# Side-chain swaps in a nanobody against a fungal kinase domain protein

The target is a protein kinase domain-containing protein from Glomeromycetes.

Target sequence: MQNEIKIYKVLTNIQGKYIPKLVCYGHYEGGMSFIIGTTLVGTTLGDHITEQQKTKAIEALKAIHDHGVLHNDVRKENILINDNGNVHIIDFGMASLEDLKKKRKSFNRELLELSRLLDYYTM

Starting nanobody, numbered sequentially rather than by an antibody scheme: QVKLEESGGGLVQAGGSLRLSCAASGSVSSINVMGWFRQAPGKEREFVADILSEIGHTYYADSVKGRFTIYRDNYKNTVYLQMNSLKPEDTAVYYCNAEDFKRNADYWGQGTQVTVSS

Computed backbone of the complex, before any changes:
Amino acid sequence: MQNEIKIYKVLTNIQGKYIPKLVCYGHYEGGMSFIIGTTLVGTTLGDHITEQQKTKAIEALKAIHDHGVLHNDVRKENILINDNGNVHIIDFGMASLEDLKKKRKSFNRELLELSRLLDYYTM
Amino acid sequence: QVKLEESGGGLVQAGGSLRLSCAASGSVSSINVMGWFRQAPGKEREFVADILSEIGHTYYADSVKGRFTIYRDNYKNTVYLQMNSLKPEDTAVYYCNAEDFKRNADYWGQGTQVTVSS
Repeated sequence: MQNEIKIYKVLTNIQGKYIPKLVCYGHYEGGMSFIIGTTLVGTTLGDHITEQQKTKAIEALKAIHDHGVLHNDVRKENILINDNGNVHIIDFGMASLEDLKKKRKSFNRELLELSRLLDYYTM
Repeated sequence: QVKLEESGGGLVQAGGSLRLSCAASGSVSSINVMGWFRQAPGKEREFVADILSEIGHTYYADSVKGRFTIYRDNYKNTVYLQMNSLKPEDTAVYYCNAEDFKRNADYWGQGTQVTVSS
């Protein structure tokens, strides 16, 4: 949970654009639970998406990768699309900071994973 | 298995340009990524640029961004590195790399020398 806050802080420049804004965080129930609050940014993928929405999702993940962040949990539930057709990626609970130049395989694999996931929803 | 063959290296004056080529042969249909690394004498091999075959996405090391361009010829399984505004510090052996994620395999060329004189 502290890792996810660290990741949101690393991604400050893209909050509100490609990921939700971090609003609040802290302990709940006398320290038993840790909670993160973020802005609402859209709804999950439907049965079909457009090529433009696919392109914007790839753009969002690329922006995350450009900050040295590997998401590590790319799946349809973590991709939100709003009424404007903009895409936000959520749930950085598994995310990690990695060296972009040393971990090229991991970043490239994740982009291909997203592309192939989204092809299932574009016809 | 995949074989990589680099060409296009040579000697060039600072400010000049070169284009490197890397032709892949063999079981090339499963290659996911092609790219370039370089190694100067006494230094570790460093990343230069790569391109994802399926979506054409490119990525560059900061030291070459804006000067080098990676691109692919879809018909020939060949990746190119256009190197413009070359500097003496670009002097290195340039290695082509290809990755196959399904087989968890990675392939390297023999390298091509690029020498940039002042």

All structures and binding outcomes here come from computed models of the complex, not from measurement.

## CDR2 and neighbouring contacts

The first variant has lysine in place of the binder's Glu54, which touches target Leu112 and pairs with Arg116, and tryptophan in place of Asn104, which hydrogen-bonds to target Lys105. With both installed, the binder is predicted to prove far inferior. No reliable complex emerges, and neither swap can be singled out.

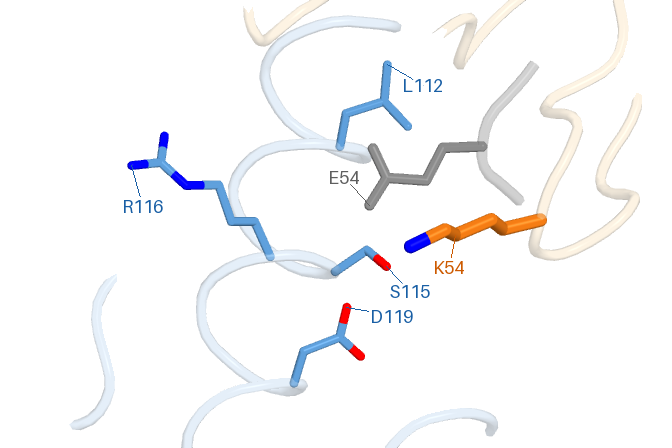
Lysine (orange) in place of Glu54 (gray), with target Leu112, Ser115, Arg116 and Asp119 (blue). These views use one predicted model apiece and draw its polar contacts as dashes; only those that persist from model to model count as bonds in the text.

Isoleucine goes in place of the binder's Leu52, which rests on target Leu111. As a result, predicted affinity increases, and this variant becomes the baseline. Ile52 also reaches target Asn108, suggesting that its branching fits this helix better.

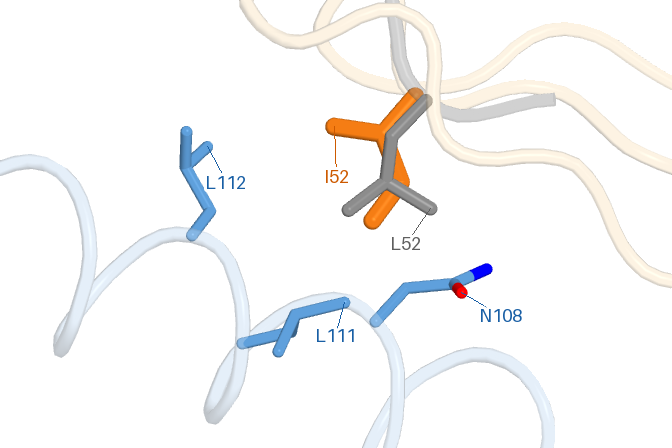
Isoleucine in place of Leu52, with target Asn108, Leu111 and Leu112.

The binder's Tyr59 lies against target Leu100 and Arg104. With glutamate in its place, the binder is expected to bind worse. Glu59 loses that packing and sits near target Asp66, probably an unfavourable meeting of negative charges. The binder's Glu99 now pairs with Arg104.

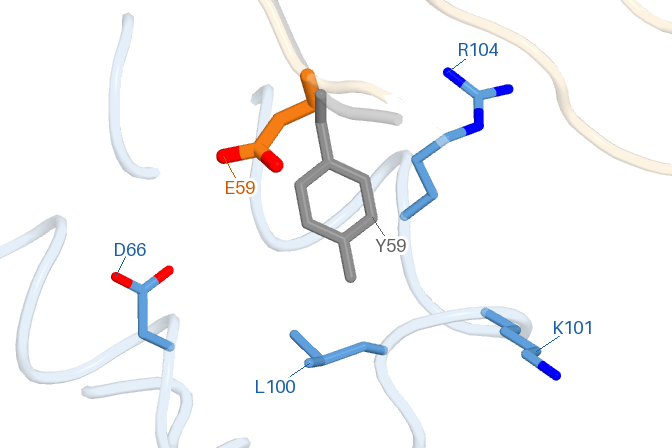
Glutamate in place of Tyr59, with target Asp66, Leu100, Lys101 and Arg104.

The binder's Asp50 forms a salt bridge with target Arg104 and a hydrogen bond with Asn108. With serine in its place, the modelled binder proves far inferior. Ser50 only grazes Asn108, and the missing charge pair is the likely cost.

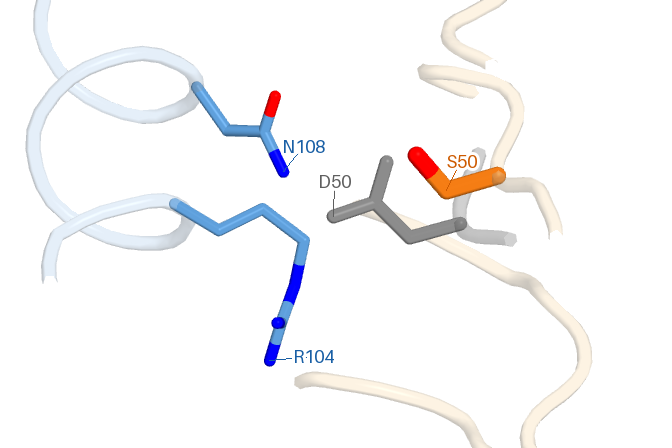
Serine in place of Asp50, with target Arg104 and Asn108.

Leucine in place of the binder's Tyr59 removes the ring lying on target Leu100 and Arg104. Computed affinity decreases. Leu59 keeps Arg104 but misses Leu100, so hydrophobicity alone seems insufficient.

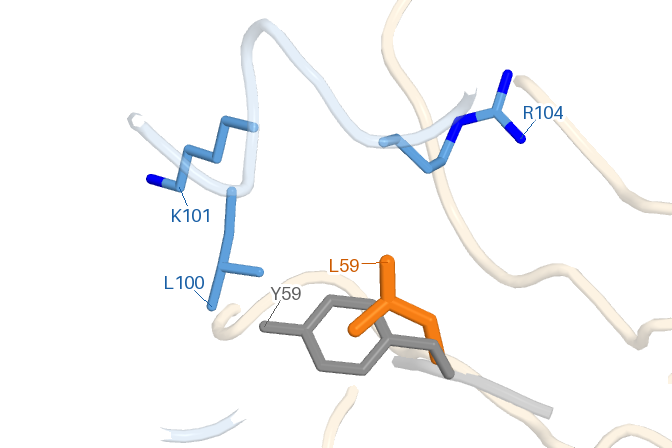
Leucine in place of Tyr59, with target Leu100, Lys101 and Arg104.

Tryptophan in place of the same tyrosine enlarges that ring. If this swap is made, the binder is predicted to bind worse. Trp59 touches target Leu100 and hydrogen-bonds to Asn108 but leaves Arg104. The binder's Val33 loses Asn108, perhaps displaced by the added bulk.

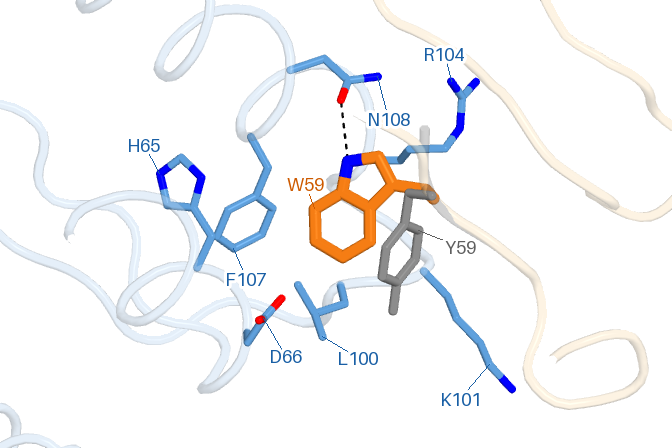
Tryptophan in place of Tyr59, with target residues including Leu100, Arg104 and Asn108.

The binder's His57 sits against target Lys62 and Leu111. With arginine in its place, the binder is expected to prove far inferior. Arg57 keeps those contacts and gains a salt bridge to target Asp66, but repulsion from Lys62 may outweigh it.

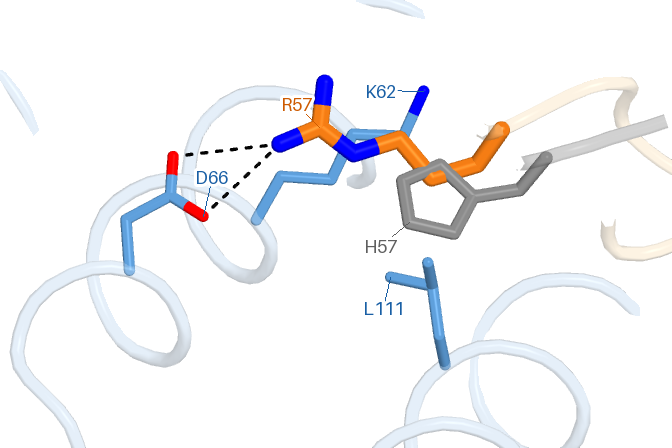
Arginine in place of His57, with target Lys62, Asp66 and Leu111.

## Around target Arg104 and Lys105

This variant combines glutamate in place of the binder's Tyr59, over target Leu100 and Arg104, with proline in place of Glu99, which touches target Lys105. Predicted affinity increases, and both swaps enter the baseline. Pro99 keeps the Lys105 contact. Glu59, though still near target Asp66, now lies against Arg104 and pairs with Lys101, which also engages the binder's Asp62 and Tyr60 backbone.

Since Glu59 alone fares worse, proline makes the difference in this pairing, perhaps by stiffening CDR3 or removing a rival for Arg104. Proline alone is untested.

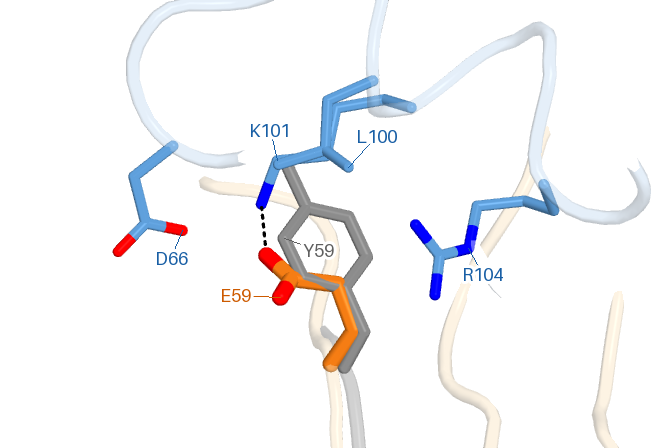
Glutamate in place of Tyr59, with target Asp66, Leu100, Lys101 and Arg104.

The binder's Phe101 spans target Lys105, Asn108, Arg109 and Leu112. With glutamate in its place, the binder is predicted to bind much worse. Glu101 finds no lasting partner despite the positive charges nearby, suggesting that this patch needs a broad nonpolar surface.

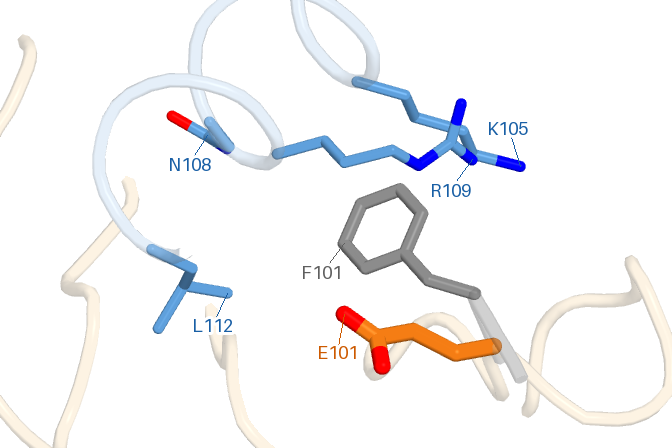
Glutamate in place of Phe101, with target Lys105, Asn108, Arg109 and Leu112.

Glutamate in place of the binder's Asp50 lengthens the acid that meets target Arg104 and Asn108. The modelled binder proves far inferior. Glu50 keeps the hydrogen bond and touches Arg104, but without a salt bridge. Neighbouring contacts also lapse, so the extra length probably disturbs the fit.

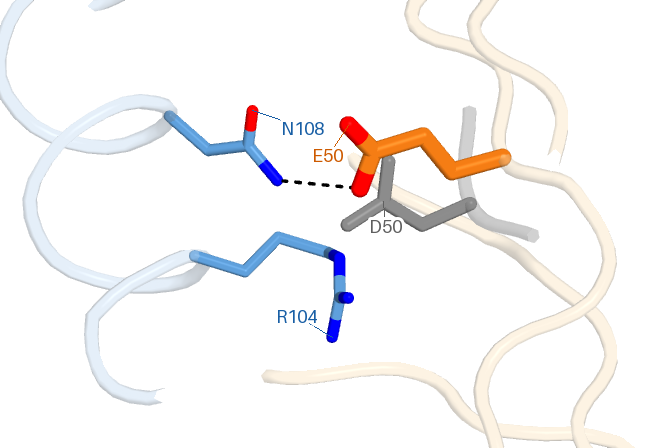
Glutamate in place of Asp50, with target Arg104 and Asn108.

## The tip of CDR2

Asparagine goes in place of the binder's Gly56, which has no stable contact with the target. Computed affinity increases, and Asn56 joins the baseline. It merely brushes target Lys62, so the contacts do not explain the gain.

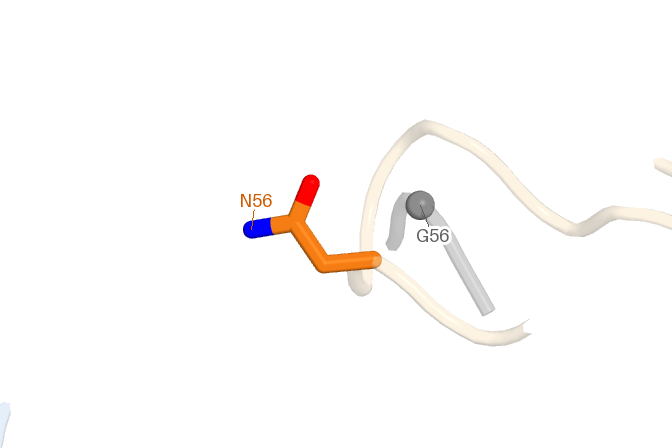
Asparagine in place of Gly56, with no target residue close enough to draw.

Aspartate in place of the binder's Asn56 adds a charge to the residue brushing target Lys62. The binder is expected to bind about equally well, and Asn56 stays. Asp56 makes a backbone hydrogen bond to Lys62, but its charge appears to add little.

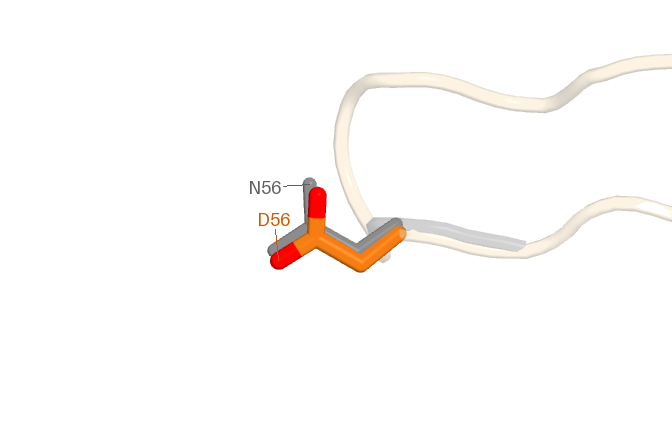
Aspartate in place of Asn56, with no target residue close enough to draw.

## Contacts across the three loops

In the baseline, the binder's Asp106 forms a salt bridge with target Lys105. With alanine in its place, the binder is predicted to prove far inferior. The complex cannot be modelled with confidence, suggesting that this charge pair helps hold CDR3 on the target.

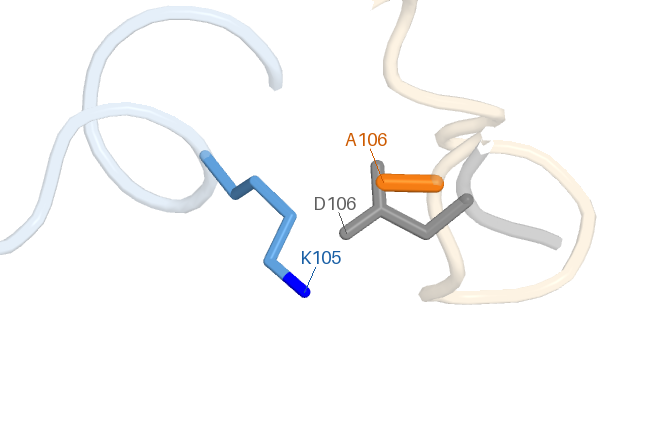
Alanine in place of Asp106, overlaid on the baseline pose with target Lys105.

The next variant has leucine in place of the binder's Val33, which touches target Asn108, and arginine in place of Glu59, which pairs with target Lys101 and contacts Leu100 and Arg104. Predicted affinity decreases sharply, with no dependable pose. Arginine may be repelled by Lys101 and Arg104, but the swaps are not tested separately.

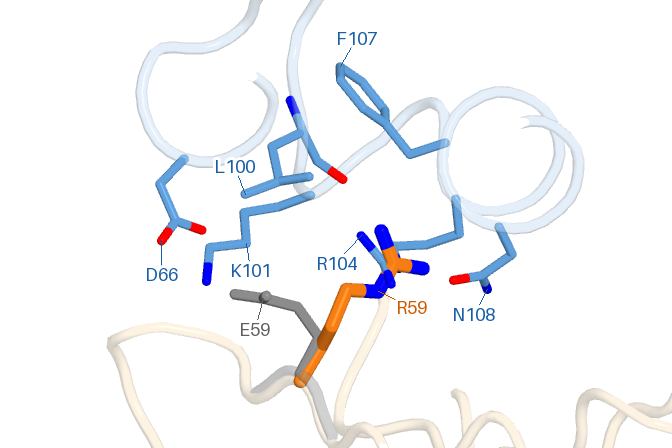
Arginine in place of Glu59, overlaid on the baseline pose with target residues including Asp66, Lys101 and Arg104.

Glutamine goes in place of the binder's Ile55, which touches target Leu111 and bonds to Lys62 through the backbone, alongside aspartate in place of Phe101, the ring spanning target Lys105, Asn108, Arg109 and Leu112. The binder is expected to bind much worse, and its placement becomes uncertain. Both swaps remove nonpolar surface, a plausible cause, though their shares are unknown.

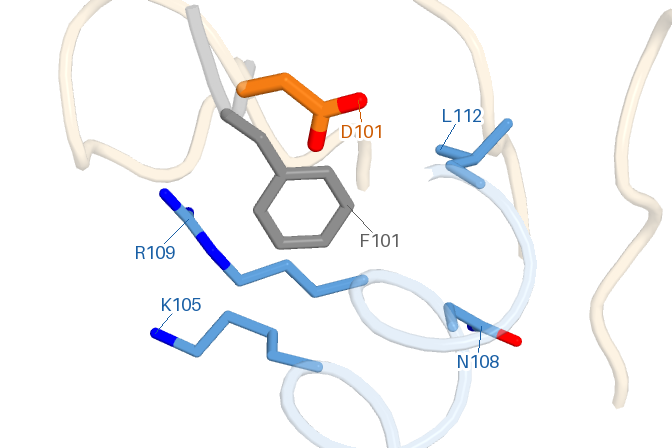
Aspartate in place of Phe101, overlaid on the baseline pose with target Lys105, Asn108, Arg109 and Leu112.

Threonine in place of the binder's Glu59 shortens and neutralises the partner of target Lys101. The modelled binder proves far inferior. Thr59 touches only target Arg104, and the binder's Tyr60 and Asp62 also release Lys101, so glutamate appears to organise this cluster.

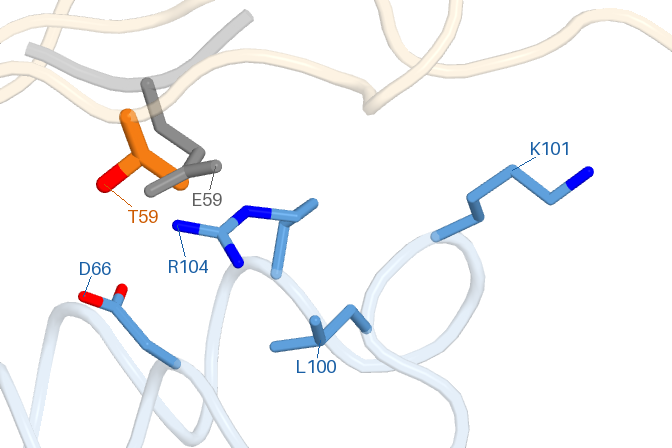
Threonine in place of Glu59, with target Asp66, Leu100, Lys101 and Arg104.

Asparagine in place of the binder's Asp50 keeps the shape facing target Arg104 and Asn108 but removes the charge. Computed affinity decreases steeply, and no credible pose remains. Taken with serine and glutamate, this suggests that the site needs both aspartate's charge and its length.

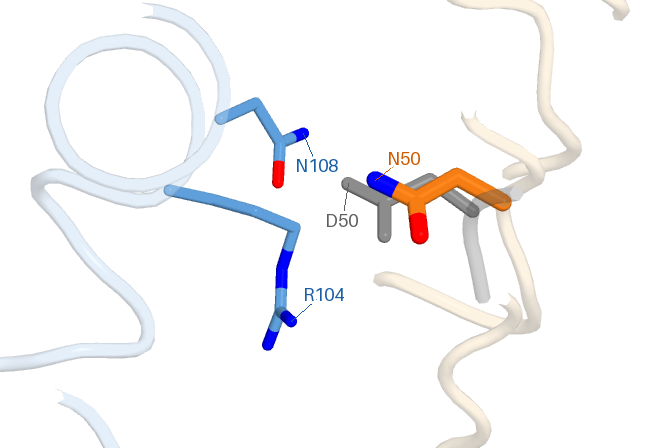
Asparagine in place of Asp50, with target Arg104 and Asn108.

The binder's Asn32 rests on target Leu112. With leucine in its place, the binder is predicted to bind much worse. Leu32 keeps that contact, while the binder's Phe47, Ile52 and Glu59 each lose some packing. The pose may shift, but the local contact does not explain why.

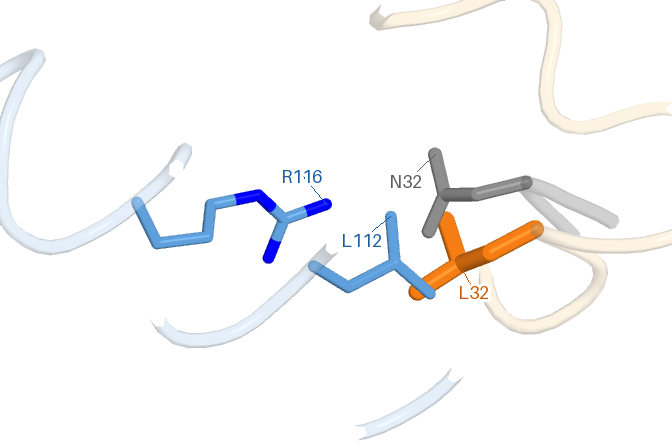
Leucine in place of Asn32, with target Leu112 and Arg116.

## The assembled interface

The best design carries Ile52, Asn56, Glu59 and Pro99. It is predicted to bind far better than the starting nanobody, with a confidently modelled interface.

Its sequence: QVKLEESGGGLVQAGGSLRLSCAASGSVSSINVMGWFRQAPGKEREFVADIISEINHTEYADSVKGRFTIYRDNYKNTVYLQMNSLKPEDTAVYYCNAPDFKRNADYWGQGTQVTVSS

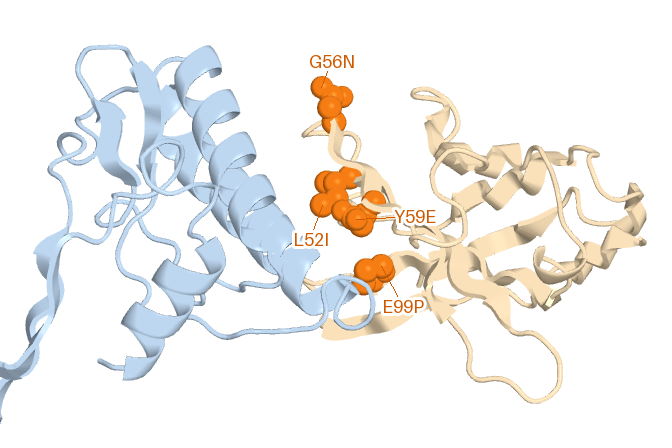
The final complex, with the target pale blue, the binder pale orange and the changed side chains as orange spheres.

## What the target wants

The predictions favor precisely placed acids on the binder: Asp50 for target Arg104, Asp106 for Lys105, and Glu59, supported by Asp62, for Lys101. Glu59 is favored only in the company of Pro99.

They also favor nonpolar cover along the target helix, with the binder's Phe101 stretching from Lys105 to Leu112 and Ile52 against Asn108, Leu111 and Leu112. On the binder's flanks, Asn32 and His57 are best kept, while position 56 accepts asparagine or aspartate.

The swaps to avoid, by these models, are those that neutralise the acids at binder positions 50, 59 or 106, lengthen Asp50, trade Phe101 for an acid, or put arginine beside target Lys62. An added salt bridge or hydrogen bond does not by itself raise predicted affinity; the surrounding fit seems to matter as much.